Target, an EF-hand domain-containing protein from Neocallimastigaceae: MTEVLSDAQIKRFQEVFKFYDKSNKNEITSNVYCDAVRTLGYVPNISELEEIKSKHKDKLNMDDFIVIMGRKINNNNSEEEIKEALSIFEDGNGNLNEKEFVHCMNSFGKLLKPNDVDEFLKEFERKNKKIPINDFKEKLIVQK

Starting design, a 77-residue minibinder: SDDDDDDDDDDEEVRRAARALRRRIREMVLLLHRTRKLEAAGDDDAARELREWGMDSLRFFMENPGADFGDWIRARR

Folding the sequences together gives this model.
């Protein structure tokens, strides 16, 4: 069974499409598609570009953009993406490298209050004074 | 009538704030990862655009609790 797109995902795709549809003609080219996909945090692939050029005559409308993105999302597991993203913060013993995580989050664009990361880390049960990386990953995977 | 029912609202507000913080940290983790993937692929212009767009989005939602994604896109114009 393919994963069904959530309303929030569909809305995000629509807004990015509208941003790149500068002429407001409900169409984007494959070149513009590349920009849109990268803005959403994905990498365009050759089969998608060939589909847009041949099947859609290089004029991709919003509905078809969402279909292609839905297919693309089904090929990318967001749970796997979170696991990959957090692997760089593992300390080699199966625990979160808290110092590195705190440093990275507080240095990246300064988008948090000084205590926000520390407050978040208080949510976790510690084993041998450390947060198991798998518990940390699971907390961030849950999207409710 | 009593306009003030803060105790129950305060507990729910704390839980809501904790969920919002987790969501913001999750989005920051994803933004960092996706930016690094584009850089590793040699797509430095796309990585820069993603970082700028993502950081502006995160700042907007920090400053505008309750706003939705459409509000963010409209504000960018």
């Amino acid at each position: 069974m393919t994963e069904v797109l959530s309303d929030a995902q569909i809305k995000r795709f629509q807004e990015v499409f509208k941003f790149y549809d500068k002429s407001n003609k409900n169409e984007i080219t494959s070149n513009v598609y590349c920009d849109a996909v990268r803005t959403l945090g994905y990498v365009p692939n050759i089969s998608e570009l060939e589909e847009i050029k041949s099947k859609h005559k290089d004029k991709l409308n919003m509905d078809d953009f969402i279909v292609i993105m839905g297919r693309k999302i089904n090929n990318n597991n967001s749970e796997e993406e979170i696991k990959e993203a957090l692997s760089i913060f593992e300390d080699g013993n199966g625990n979160l490298n808290e110092k590195e995580f705190v440093h990275c989050m507080n240095s990246f664009g300064k988008l948090l209050k000084p205590n926000d990361v520390d407050e978040f880390l208080k949510e976790f049960e510690r084993k041998n004074k450390k947060i198991p990386i798998n518990d940390f990953k699971e907390k961030l995977i849950v999207q409710k | 009538s009593d306009d003030d029912d803060d105790d129950d609202d305060d507990d729910e507000e704390v839980r809501r704030a904790a969920r919002a913080l987790r969501r913001r940290i999750r989005e920051m983790v994803l933004l960092l990862h996706r930016t690094r993937k584009l850089e590793a692929a040699g797509d430095d212009d796309a990585a820069r655009e993603l970082r700028e767009w993502g950081m502006d989005s995160l700042r907007f939602f920090m400053e505008n609790p309750g706003a939705d994604f459409g509000d963010w896109i409209r504000a960018r114009r």

Binder helix 1 lies along a hydrophobic surface formed by target L86, F101, M105, F108 and F120, bordered by acidic E81 and E84. Helix 2 meets target L111, and helix 3 reaches target R12 and V16. All structures and binding effects are predicted in silico, not measured. Each mutant is made from the incumbent, the best design so far, and compared with it. Residues belong to the binder unless marked as the target's.

## Mutant 1: R34M+F69V

R34 forms a salt bridge with target E81, and F69 rests against target R12 and V16. The mutant is a poorer predicted binder. The pose shifts, bringing M34 to target V43 and V69 to target T39, while H33 and K37 take up polar contacts with target E81. The lost charge, the lost aromatic bulk or both may be responsible.

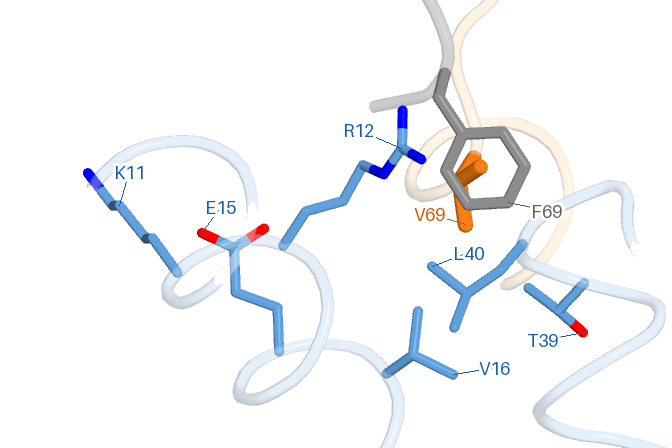
F69V near target R12, V16 and T39, with the old side chain gray, the new one orange and target residues blue. Here and below, any dashes link polar atoms that lie close in one sampled model; the description keeps to bonds found in a majority of the models.

## Mutant 2: R26Q+H33N

R26 touches target I82, L140 and Q143 and hydrogen-bonds to the L140 backbone; H33 covers target E81, E84 and A85. Together the mutations give a poorer predicted binder. Q26 retains only target L140, including the hydrogen bond, and N33 only target A85. K37 gains a salt bridge to target E84, but the shorter side chains probably cover too little surface.

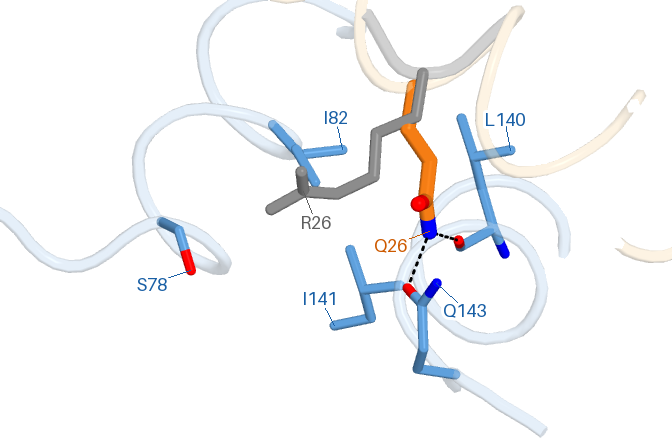
R26Q with target I82, L140 and Q143.

## Mutant 3: E49N+I73R

E49 has no persistent partner, and I73 only grazes target E15. Predicted binding is essentially unchanged, and the incumbent stays. N49 meets target R38, while R73 pairs with target E15 and lies against target K18 and F19. Repulsion from that lysine may offset the new salt bridge.

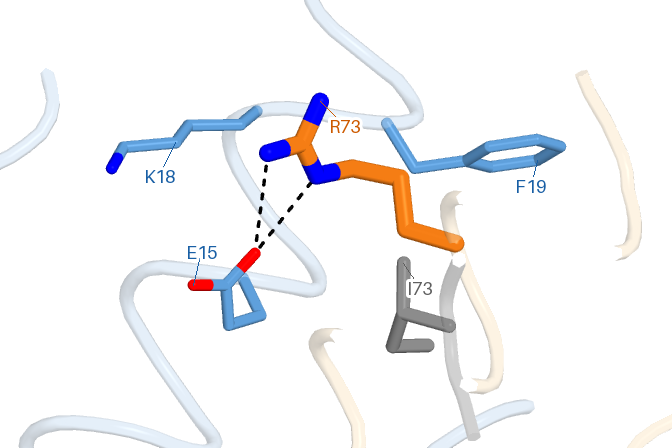
I73R with target E15, K18 and F19.

## Mutant 4: L32H+A46Q

L32 contacts target F108, and A46 is just within reach of target R38. This mutant is a better predicted binder and becomes the incumbent. H32 spans target C104 and F108, and Q46 lies against target R38. Both extend the interface, which plausibly explains the gain, although their shares cannot be separated here.

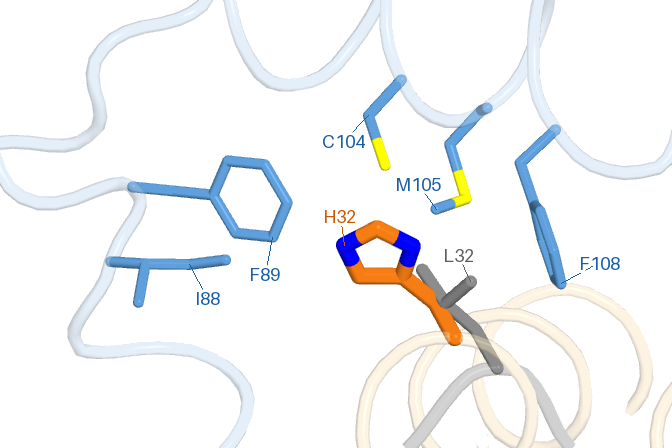
L32H with target C104, M105 and F108.

## Mutant 5: R26Q+L31V

In the new incumbent, R26 hydrogen-bonds to the backbone of target L140, I141 and V142, and L31 touches target F108. The result is a poorer predicted binder. V31 still reaches target F108, but Q26 bonds only to target L140. As in mutant 2, R22 loses target K139 and I25 loses target F101. The repetition suggests that arginine, with its reach and multiple hydrogen-bond donors, helps seat this part of helix 1.

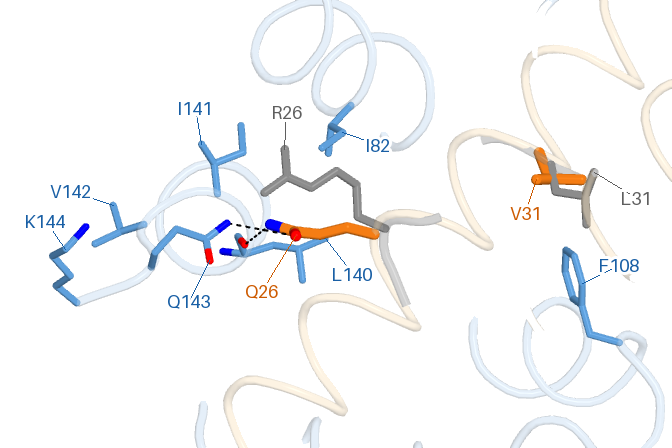
R26Q and L31V with target F108, L140, I141 and V142.

## Mutant 6: H33F+F69A

H33 lies over target E81, E84 and A85, and F69 over target R12, E15, V16 and L40. The pair makes a poorer predicted binder. F33 keeps the histidine's partners, whereas A69 has no lasting contact. The vacated space at 69 is the likelier cause, though a nonpolar ring beside the target's glutamates could also contribute.

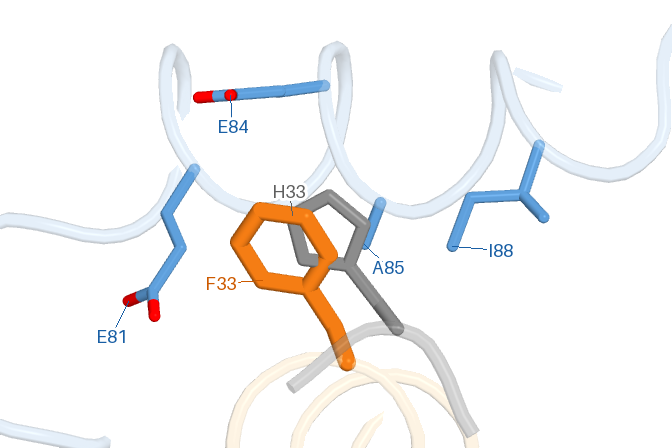
H33F with target E81, E84 and A85.

## Mutant 7: F69M+I73L

F69 has the same partners as before, and I73 sits against target V16 and F19. The mutant is a comparable predicted binder and is not retained. M69 keeps only target R12, but L73 touches target V16 and T39, and W72 also reaches that threonine. This repacking of helix 3 may compensate for the missing ring.

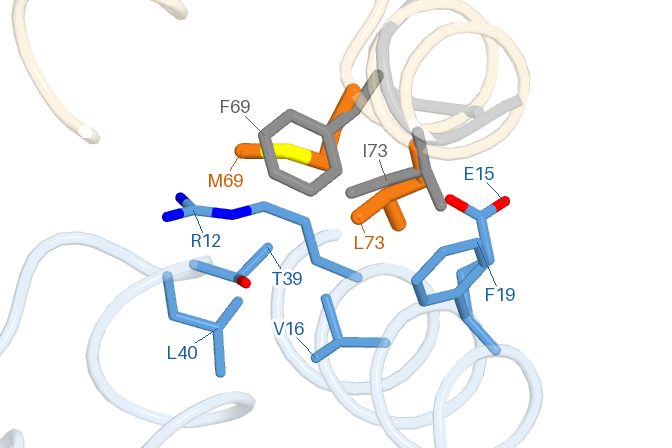
F69M and I73L with target R12, V16, F19 and T39.

## Mutant 8: I25T+L30F

I25 nestles against target F101 and F120, and L30 borders target E81. A far poorer predicted binder results. T25 keeps both aromatic partners and F30 adds target S78 and I82, so lost contacts do not explain the drop. A hydroxyl may be costly between the phenylalanines, or the ring at 30 may crowd the site.

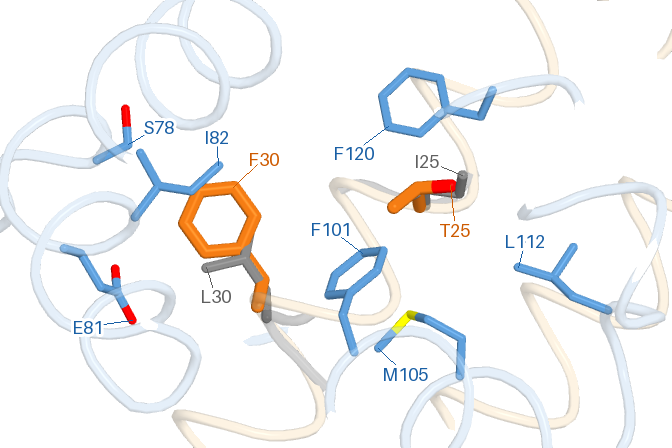
I25T and L30F with target S78, E81, I82, F101 and F120.

## Mutant 9: W53V+L58I

W53 leans on target T39, and L58 on target L111. The combination is a better predicted binder and replaces the incumbent. V53 contacts target R38, and I58 keeps target L111. Elsewhere, W72 gains target T39 and R34 gains target V43, while F69 loses target V16. Removing the bulky indole may let the neighboring helices settle against the target, but neither mutation is tested alone.

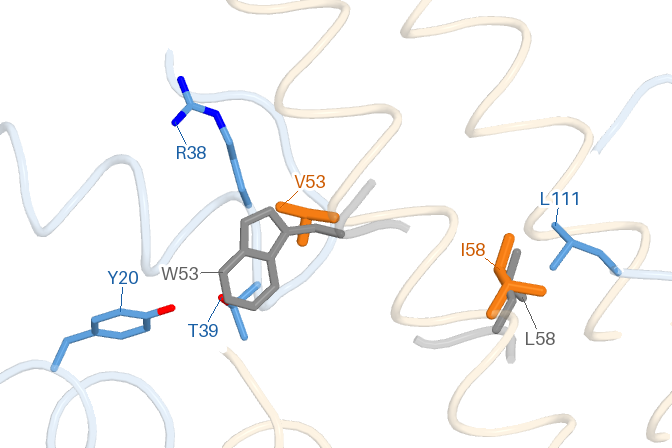
W53V and L58I with target R38, T39 and L111.

## Mutant 10: G70A+I73L

G70 brushes target E15, and I73 now contacts target E15, V16 and F19. The mutant is neither a better nor a poorer predicted binder, so the incumbent stands. A70 finds no regular partner, L73 keeps those of the isoleucine, and F69 regains target V16. The two aliphatic isomers appear interchangeable at 73.

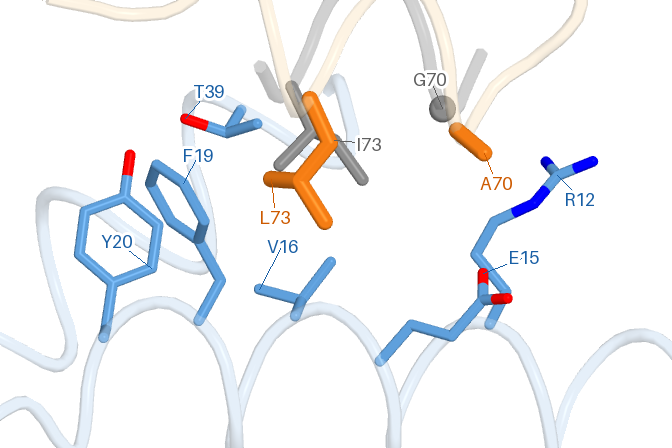
G70A and I73L with target E15, V16 and F19.

## Mutant 11: E49Y+F69M

E49 lies against target R38, and F69 against target R12 and L40. These mutations yield a poorer predicted binder. Y49 only skims target D35, and M69 contacts target T39 and L40. V53 loses target R38, and R34 and L50 lose target V43. Because F69M was tolerated in mutant 7, tyrosine may be disturbing the fit around the target arginine, although the background differs.

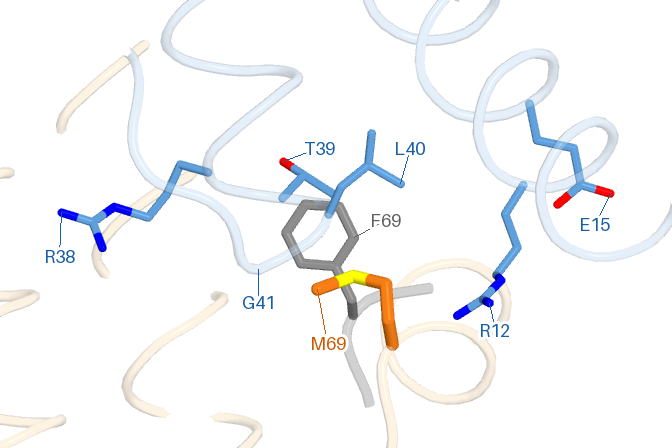
F69M with target R12, T39 and L40.

## Mutant 12: L38A+F69P

L38 touches target V43, and F69 touches target R12 and L40. This is a far poorer predicted binder. A38 falls out of contact, and P69 meets only target A8. R34 and L50 also lose target V43, and M28 loses target L111. Stripping hydrophobic bulk from separate patches probably loosens the interface, and proline may additionally distort helix 3.

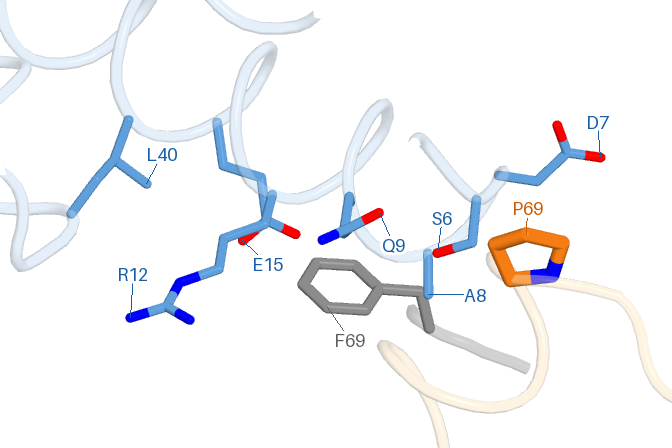
F69P with target A8, R12 and L40.

## Mutant 13: H32L+I73L

H32 contacts target C104 and F108, and I73 contacts target E15, V16 and F19. As a predicted binder, the mutant is on a par with the incumbent, which is kept. Both leucines preserve these contacts. Histidine thus seems dispensable at 32, hinting that A46Q mattered more in mutant 4, though the background has since changed.

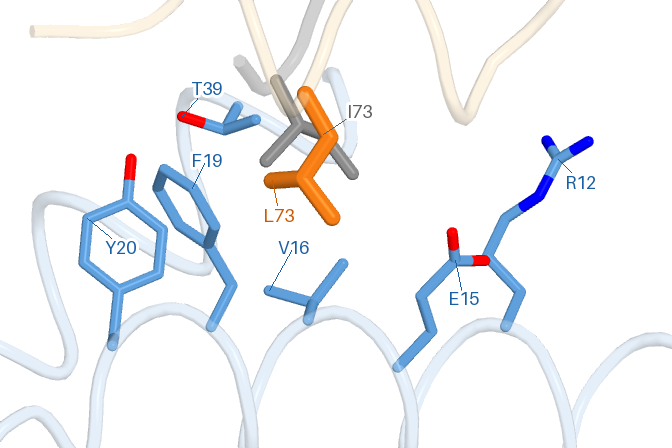
I73L with target E15, V16 and F19.

## Mutant 14: M62K+I73L

M62 rests on target L111, with I73 placed as before. Predicted binding hardly moves, and the incumbent remains. K62 keeps target L111 and hydrogen-bonds to the backbone of target K110, while L73 retains its partners. Q46 gains a hydrogen bond to target R38, but W72 loses one to target T39, so gains and losses may cancel.

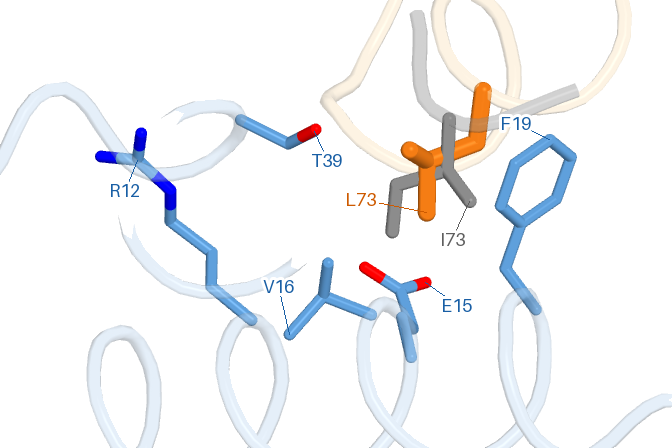
I73L beside target R12, E15, V16 and F19.

## Mutant 15: S57R+I73L

S57 makes no consistent contact, and I73 covers target E15, V16 and F19. The outcome is an equivalent predicted binder, which is not carried forward. L73 keeps the same partners, and Q46 engages target R38 and P44. R57 hydrogen-bonds to the backbone of target T39, but W72 and R76 lose their bonds to that residue. The arginine appears to replace existing interactions rather than add to them.

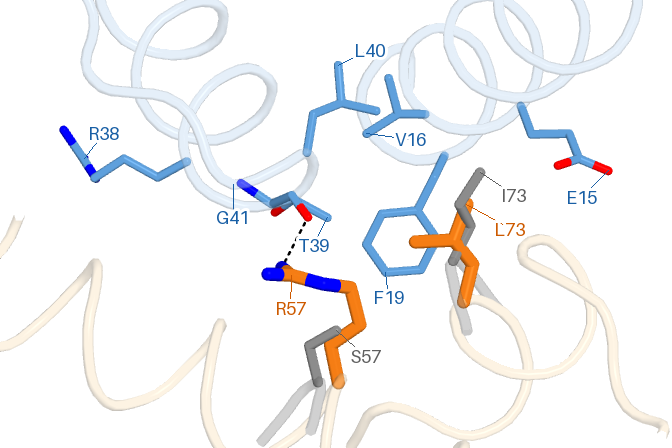
S57R and I73L with target E15, V16, F19 and T39.

## Mutant 16: H33N+R34K

H33 covers target E81, E84 and A85. R34 bridges to target E81, touches target V43 and hydrogen-bonds to the backbone of target G41. The mutant is a similar predicted binder, leaving the incumbent in place. K34 reproduces the arginine's interactions, suggesting that either long cation serves. N33 keeps only target A85, but K37 pairs with target E84. This tolerance of H33N points further to R26Q as the liability in mutant 2.

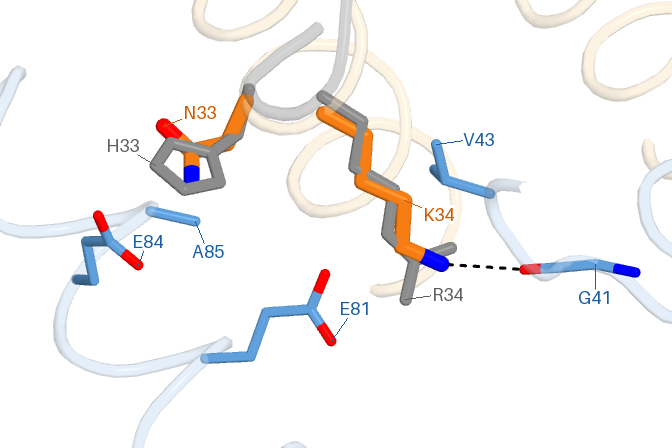
H33N and R34K with target G41, V43, E81, E84 and A85.

## Mutant 17: I25L+I58V

I25 contacts target F101 and F120, and I58 contacts target L111. No clear change in predicted binding follows, and the incumbent holds. L25 trades target F101 for M105 while keeping F120, and V58 still reaches target L111. Both positions seem to accept modest changes in shape when the side chain stays aliphatic.

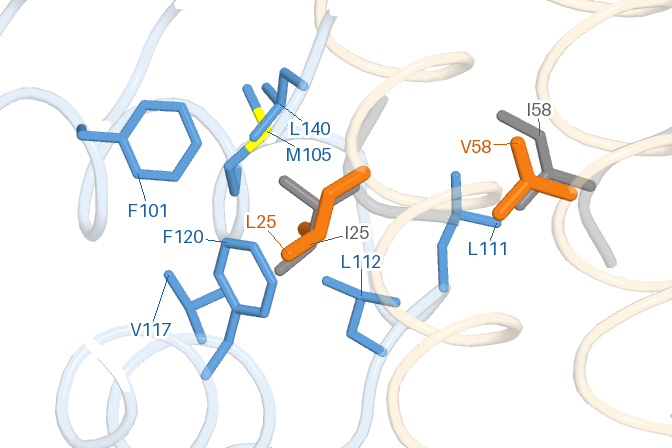
I25L and I58V with target F101, M105, L111 and F120.

## The final design

The best design is mutant 9, which carries L32H+A46Q+W53V+L58I. It is a better predicted binder than the starting design, and its interface is modelled with confidence.

Final sequence: SDDDDDDDDDDEEVRRAARALRRRIREMVLLHHRTRKLEAAGDDDQARELREVGMDSIRFFMENPGADFGDWIRARR

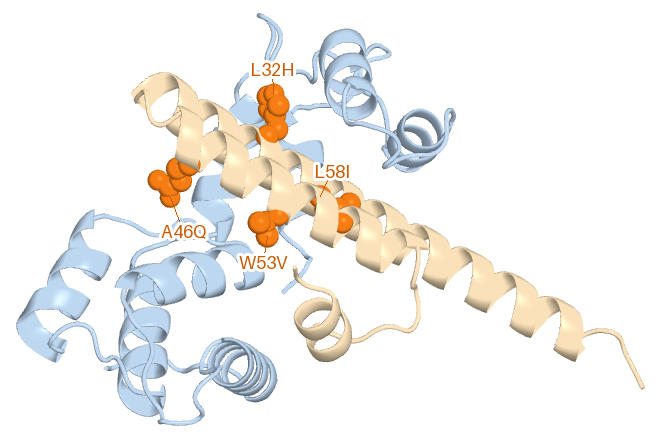
The final complex, with the target pale blue, the binder pale orange and side chains that differ from the start as orange spheres.

## What the target wants

The predictions favor a nonpolar core on helix 1, with L21, I25, M28, V29 and L31 covering target L86, F101, M105, F108 and F120. Position 25 accepts isoleucine or leucine, and 32 accepts histidine or leucine. At the margins, they favor arginine at 26 for the target backbone around L140, and arginine or lysine at 34 for target E81.

On helix 2, isoleucine or valine at 58 suits target L111. Glutamine at 46 and valine at 53, near target R38, each belong to a favorable pair, although Q46 is not a consistent contact in the final model. L38 and L50 cover target V43. On helix 3, phenylalanine at 69 is the safest choice for target R12 and L40, while 73 tolerates isoleucine, leucine or arginine.

The predictions disfavor glutamine at 26 and valine, alanine or proline at 69, each seen only alongside another mutation. E49Y is also suspect, and the largest predicted losses come from I25T+L30F and L38A+F69P. Extra polar contacts at 57, 62 and 73 bring no clear predicted gain.